The target is a nucleotidyltransferase family protein from Verrucomicrobiales.

Target sequence: MILSQELIHIVNAMANEGIAYAVCGGFAVGLHGYPRMTFDLDLLIQESDVGRFAAAVRPLGFDVVAGTFAFRRGTPQETRFWRVSKHDGPDHLVLDALLVTPVFEKVWQTRQRMEFDGHEVWVVSRDGLAIMKTLSGRAKDLADLKNLGILPGDEEQPEPV

Starting nanobody, numbered sequentially along the chain: QVQLQESGGGLEQPGGSLRLSCATSGVSSNLQEIGWYRQAPGKQRELVATFLSDGDTMYADFVEGRFTISRDNAKNTVYLQMNGLRPEDTAVYYCHALILDRAKGVLRLYWGQGTQVTVSS

Every structure and binding effect described here is a computed prediction, not a measurement.

## Round 1

What does Leu107→Tyr do in the binder's CDR3? It is predicted to be harmful. Leu107 packs against the target's Phe39 and His92 and makes a backbone hydrogen bond with His92. The variant cannot be placed reliably, so its contacts offer no explanation.

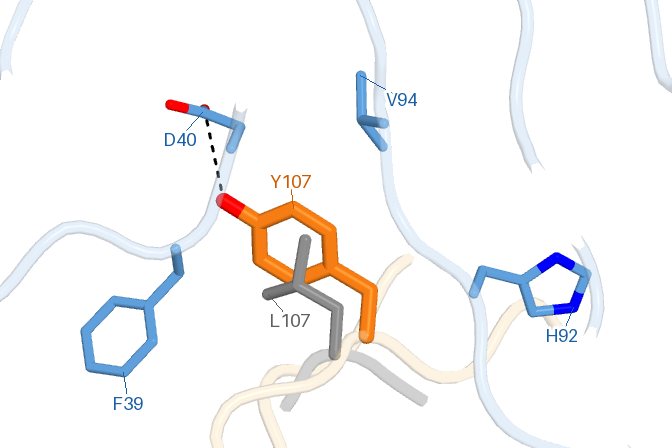
Leu107→Tyr is shown near Phe39, Asp40, His92 and Val94, with the old side chain gray, the new one orange and target residues blue. Only one of the repeated predictions is pictured each time, with dashes for its possible hydrogen bonds; the text goes by what most predictions agree on, which may be fewer bonds.

## Round 2

How does the neighboring Val106→Phe fare? The variant is a poorer predicted binder. Val106 rests against the target's Asp91, but the position of the phenylalanine variant is too uncertain to interpret. The starting design remains the parent.

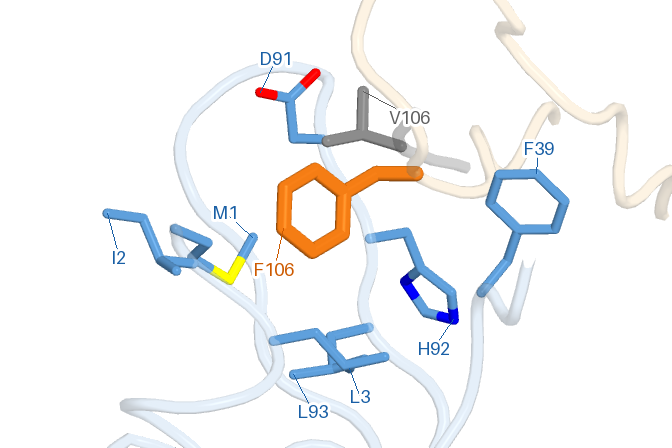
Val106→Phe is shown with target residues including Phe39, Asp91 and His92.

## Round 3

What follows from Asp56→Glu + Tyr59→Glu in CDR2? The pair is predicted to be beneficial and is carried forward. Glu56 keeps the aspartate's packing on the target's Phe71 and its salt bridge to Arg72.

Tyr59 only grazes the target's Phe69 and Ala70, whereas Glu59 makes a backbone hydrogen bond with Ala70 and packs against Arg73, forming a salt bridge. The binder's Tyr37 also gains contact with the target's Ala66. The new charge pair plausibly helps, although this round cannot separate the two substitutions.

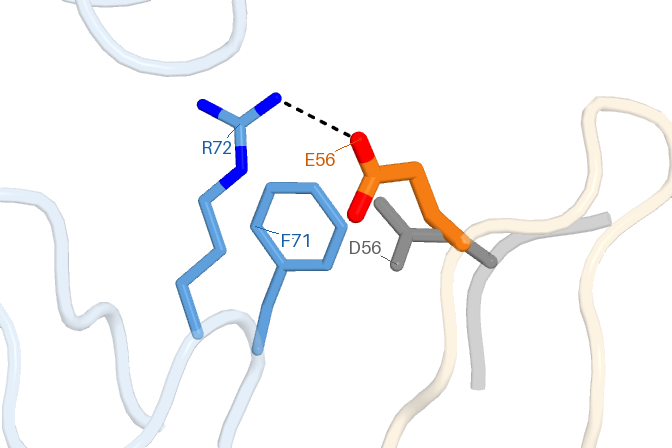
Asp56→Glu is shown beside the target's Phe71 and Arg72.

## Round 4

How does the new parent respond to Ser53→Ala + Leu107→Tyr? The combination is computed to be unfavorable. In the parent, CDR2's Ser53 just brushes the target's Arg138, while Leu107 lies against Phe39 and His92. No dependable binding arrangement emerges for the variant, and the loss cannot be assigned to either substitution.

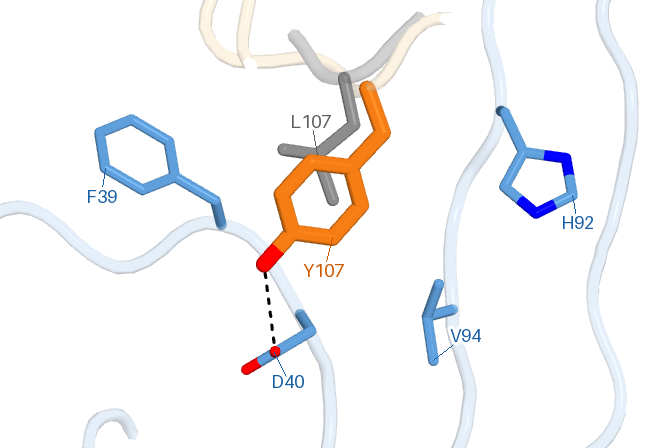
Leu107→Tyr is shown with the target's Phe39, Asp40, His92 and Val94.

## Round 5

What about Leu107→Tyr alone on this parent? It is predicted to be damaging. Tyrosine retains leucine's contacts, adds packing on the target's Asp40 and Val94, and hydrogen-bonds to Asp40. These additions do not explain the loss, but they show that a side chain can touch more of the target without improving the prediction.

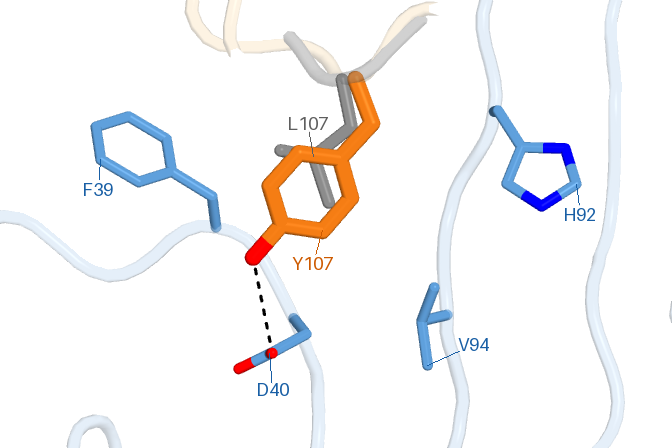
Leu107→Tyr is shown among the target's Phe39, Asp40, His92 and Val94.

## Round 6

How does Val106→Phe behave on this parent? It is predicted to be deleterious. The ring keeps valine's contact with the target's Asp91 and also reaches Pro90. A large aromatic group may be a poor match for this partly charged edge, though the contacts reveal no clear defect.

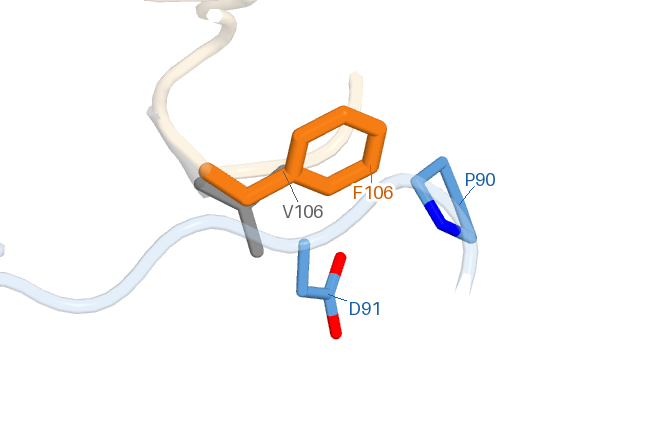
Val106→Phe is shown next to the target's Pro90 and Asp91.

## Round 7

What is the effect of Thr57→Ile in CDR2? The result is a poorer predicted binder. Both side chains only skim the target's Ala70, Phe71 and Arg72. However, the binder's Tyr37 loses its packing on Ala66, and its Met58 loses Phe71, so the cost may come indirectly from a shift in how the binder sits.

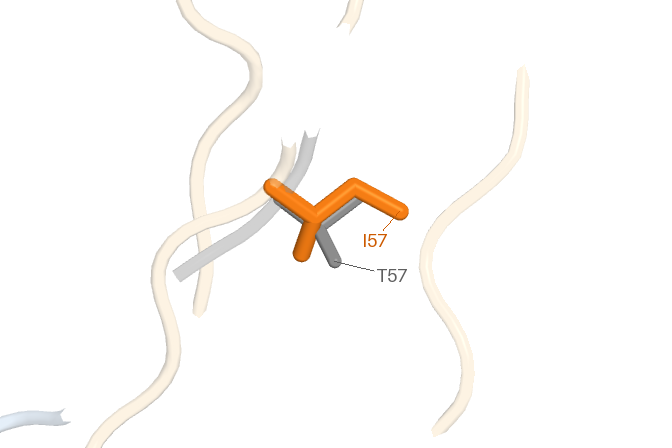
Thr57→Ile is shown with no target residue close enough to be drawn.

## Round 8

What happens when Glu59→Asp shortens the side chain? The change is predicted to be advantageous, and this variant becomes the parent. Aspartate preserves the backbone bond to the target's Ala70 and both the packing and salt bridge with Arg73. It adds a hydrogen bond to Arg73 involving the backbone. The shorter acid probably draws the arginine closer while still pairing with its charge.

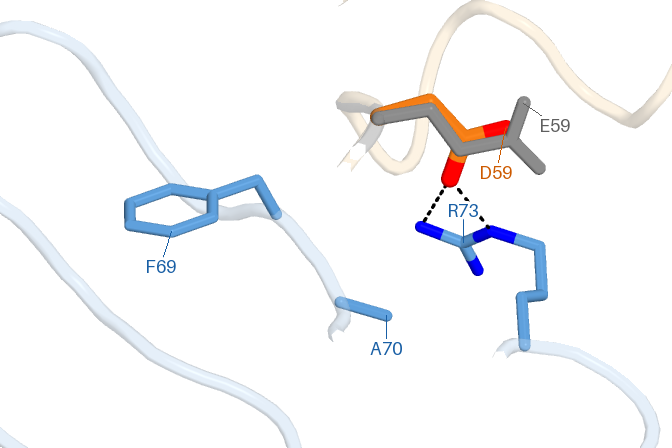
Glu59→Asp is shown with the target's Phe69, Ala70 and Arg73.

## Round 9

With Asp59 in place, what does Leu107→Tyr do? It is computed to be unfavorable. Tyrosine again adds the target's Asp40 and Val94 to leucine's contacts, including the hydrogen bond to Asp40. Meanwhile, the binder's Asp54 stops packing on the target's Arg138. That loss is absent in round 5, so it cannot be the general explanation.

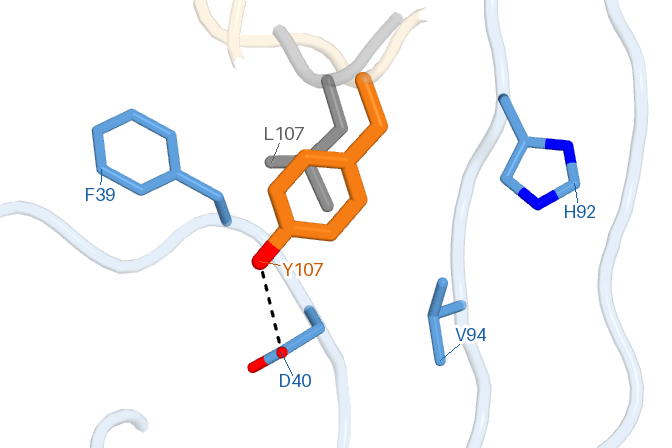
Leu107→Tyr is shown against the target's Phe39, Asp40, His92 and Val94.

## Round 10

How is Ser53→Pro received in CDR2? It is predicted to be neutral, and the parent is retained. Serine's faint contact with the target's Arg138 gives way to no consistent contact at all. This peripheral position apparently contributes little and can accommodate proline's constrained backbone.

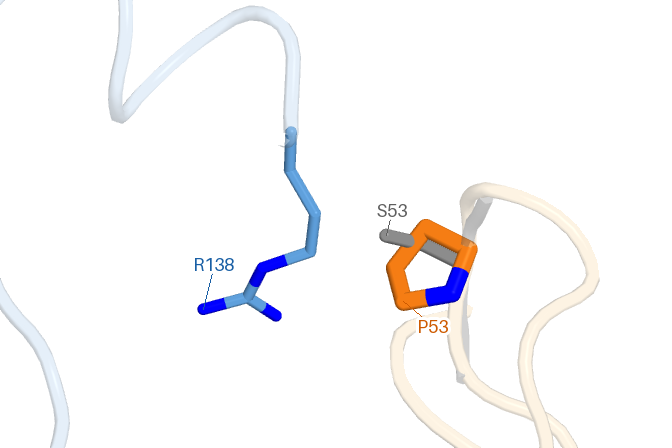
Ser53→Pro is shown near the target's Arg138.

## Round 11

What comes of swapping isomers with Leu107→Ile? The swap is predicted to be harmful. Isoleucine keeps the packing on the target's Phe39 and His92 and the backbone bond to His92, so the contacts leave the loss unexplained. Together with the tyrosine results, this suggests that the site favors leucine's particular shape.

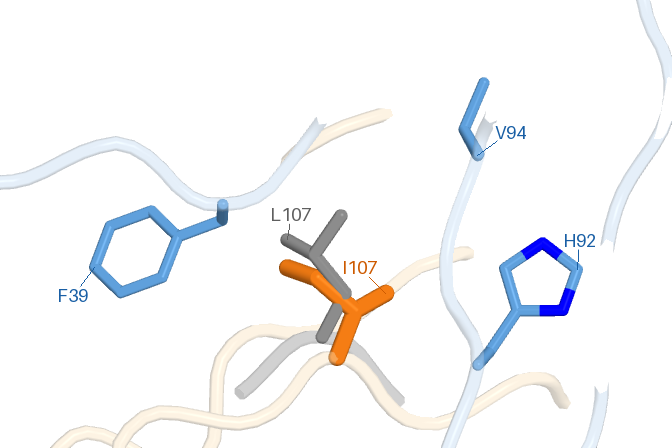
Leu107→Ile is shown with the target's Phe39, His92 and Val94.

## Round 12

What does removing a side chain with Asp59→Gly do? It is predicted to be deleterious. The backbone hydrogen bonds with the target's Ala70 and Arg73 survive, but the packing and salt bridge with Arg73 disappear. The acidic side chain therefore seems to matter in its own right.

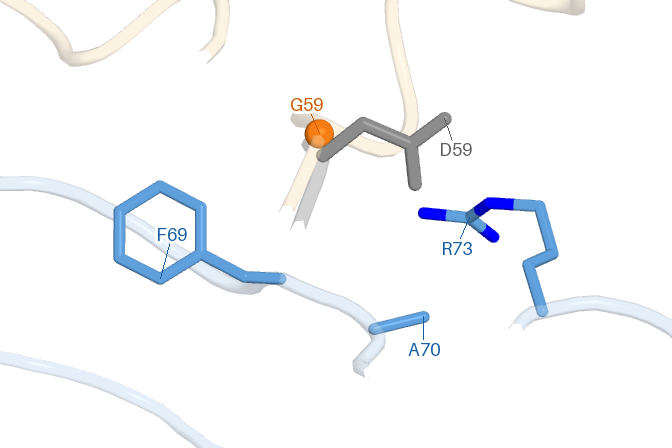
Asp59→Gly is shown beside the target's Phe69, Ala70 and Arg73.

## Round 13

How does Asp59→Leu compare with the parent? It is predicted to be severely damaging. Leucine loses the bond to the target's Ala70 and every interaction with Arg73, merely grazing Phe69 and Ala70. The binder's Tyr37 and Leu47 lose contacts with Ala66, and its Met58 leaves Phe69, which its Ala60 now touches. Nonpolar bulk probably both forfeits the charge pair and displaces the backbone, which would explain why glycine costs less.

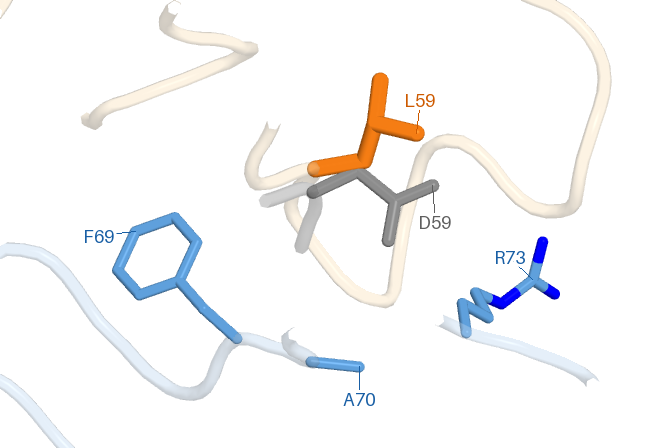
Asp59→Leu is shown near the target's Phe69, Ala70 and Arg73.

## Round 14

What does Leu100→Tyr bring to CDR3? The substitution is computed to be unfavorable. Tyrosine keeps leucine's packing on the target's Phe39 and extends to Met37. The contacts give no clear cause, but as at binder positions 106 and 107, the wider reach of a ring goes unrewarded.

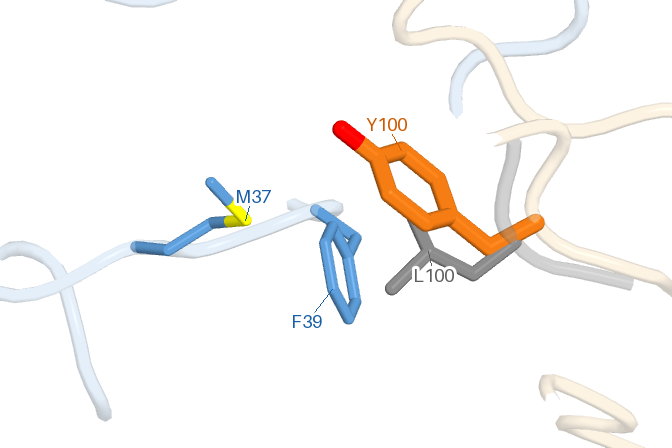
Leu100→Tyr is shown with the target's Met37 and Phe39.

## Round 15

What does Met58→Phe do in CDR2? It yields a better predicted binder, which becomes the parent. Methionine packs on the target's Phe69, Ala70 and Phe71. Phenylalanine gives up Ala70 but reaches Phe81 and Arg83, and the binder's Ala60 gains Phe69.

A rigid ring likely fills this aromatic patch better than a flexible chain does. That appears to outweigh the contacts lost from the binder's Tyr37 and Leu47 to the target's Ala66, and from its Leu109 to the target's His92.

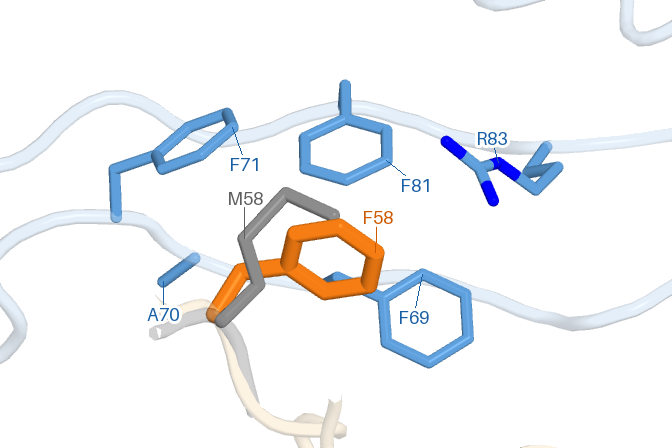
Met58→Phe is shown among the target's Phe69, Ala70, Phe71, Phe81 and Arg83.

## Round 16

What happens when Asp59→Tyr restores the original residue? The reversion is predicted to be strongly deleterious. The backbone bond to the target's Ala70 remains, but position 59 no longer engages Arg73. The binder's Phe58, Ala60 and Lys104 also lose interactions with the target's Arg83, Arg73 and Asp91, respectively, although its Leu109 regains His92. As with leucine, uncharged bulk seems to unsettle the wider interface.

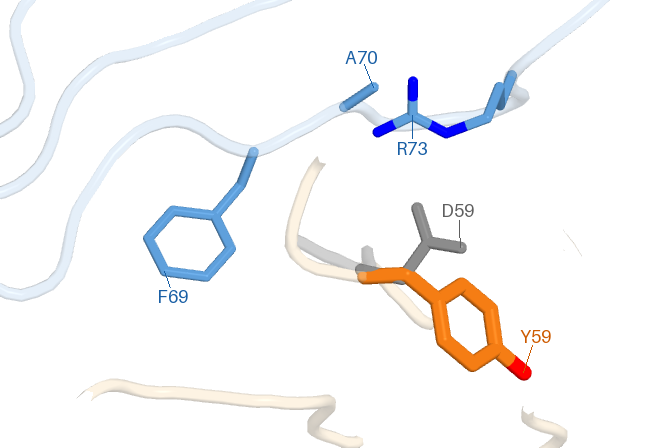
Asp59→Tyr is shown with the target's Phe69, Ala70 and Arg73.

## Round 17

How does Asp59→Tyr + Val106→Met fare? This variant is a much poorer predicted binder. The parent's Asp59 holds the target's Ala70 and Arg73, and its Val106 touches Asp91, but the variant has no trustworthy placement. Tyr59 alone causes a large predicted loss, so methionine's own effect remains unknown.

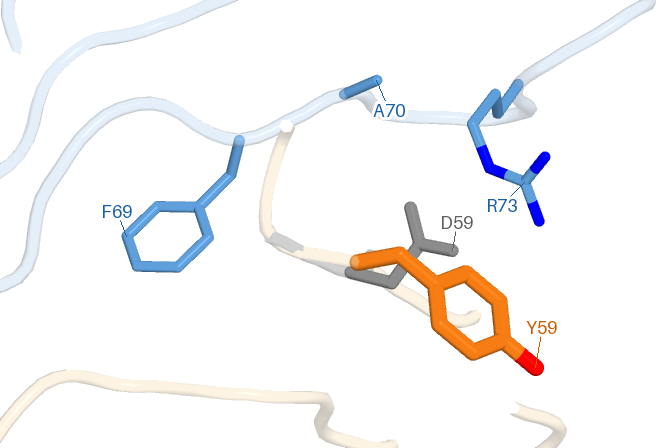
Asp59→Tyr is shown near the target's Phe69, Ala70 and Arg73.

## What this target wants

The best design comes from round 15 and carries Asp56→Glu + Met58→Phe + Tyr59→Asp. It is a far better predicted binder than the start, with a confidently modelled interface.

Final sequence: QVQLQESGGGLEQPGGSLRLSCATSGVSSNLQEIGWYRQAPGKQRELVATFLSDGETFDADFVEGRFTISRDNAKNTVYLQMNGLRPEDTAVYYCHALILDRAKGVLRLYWGQGTQVTVSS

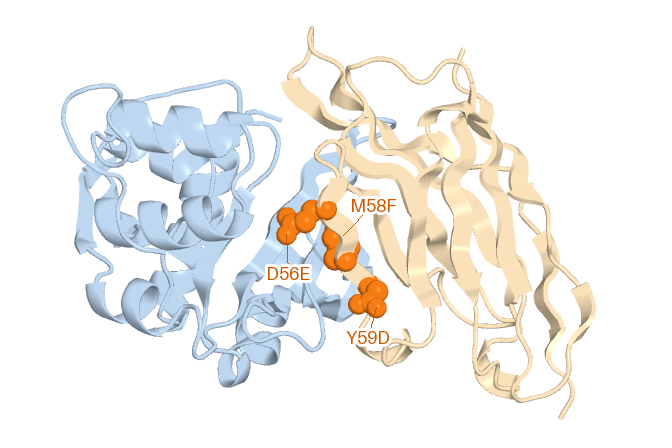
The final complex is shown with the target pale blue, the binder pale orange and the side chains that differ from the start as orange spheres.

The predictions favor an aromatic core bordered by acids. The binder's Phe58 sits among the target's Phe69, Phe71 and Phe81, supported by Leu47 and Leu52. Position 59 does best with a short acid facing the target's Arg73. The binder's Glu33, Asp54 and Glu56 pair with the target's Arg83, Arg138 and Arg72, respectively, and its Asp61 pairs with Arg73 and Arg80, though none of these acids is tested alone. Backbone bonds join the binder's Asp59, Asp61 and Leu107 to the target's Ala70, Thr68 and His92.

In CDR3, the predictions favor keeping Leu100 and Leu107 against the target's Phe39, and Val106 against Asp91. They argue against the aromatic replacements tried at those positions, isoleucine at 57 or 107, and above all a bulky, uncharged residue at 59.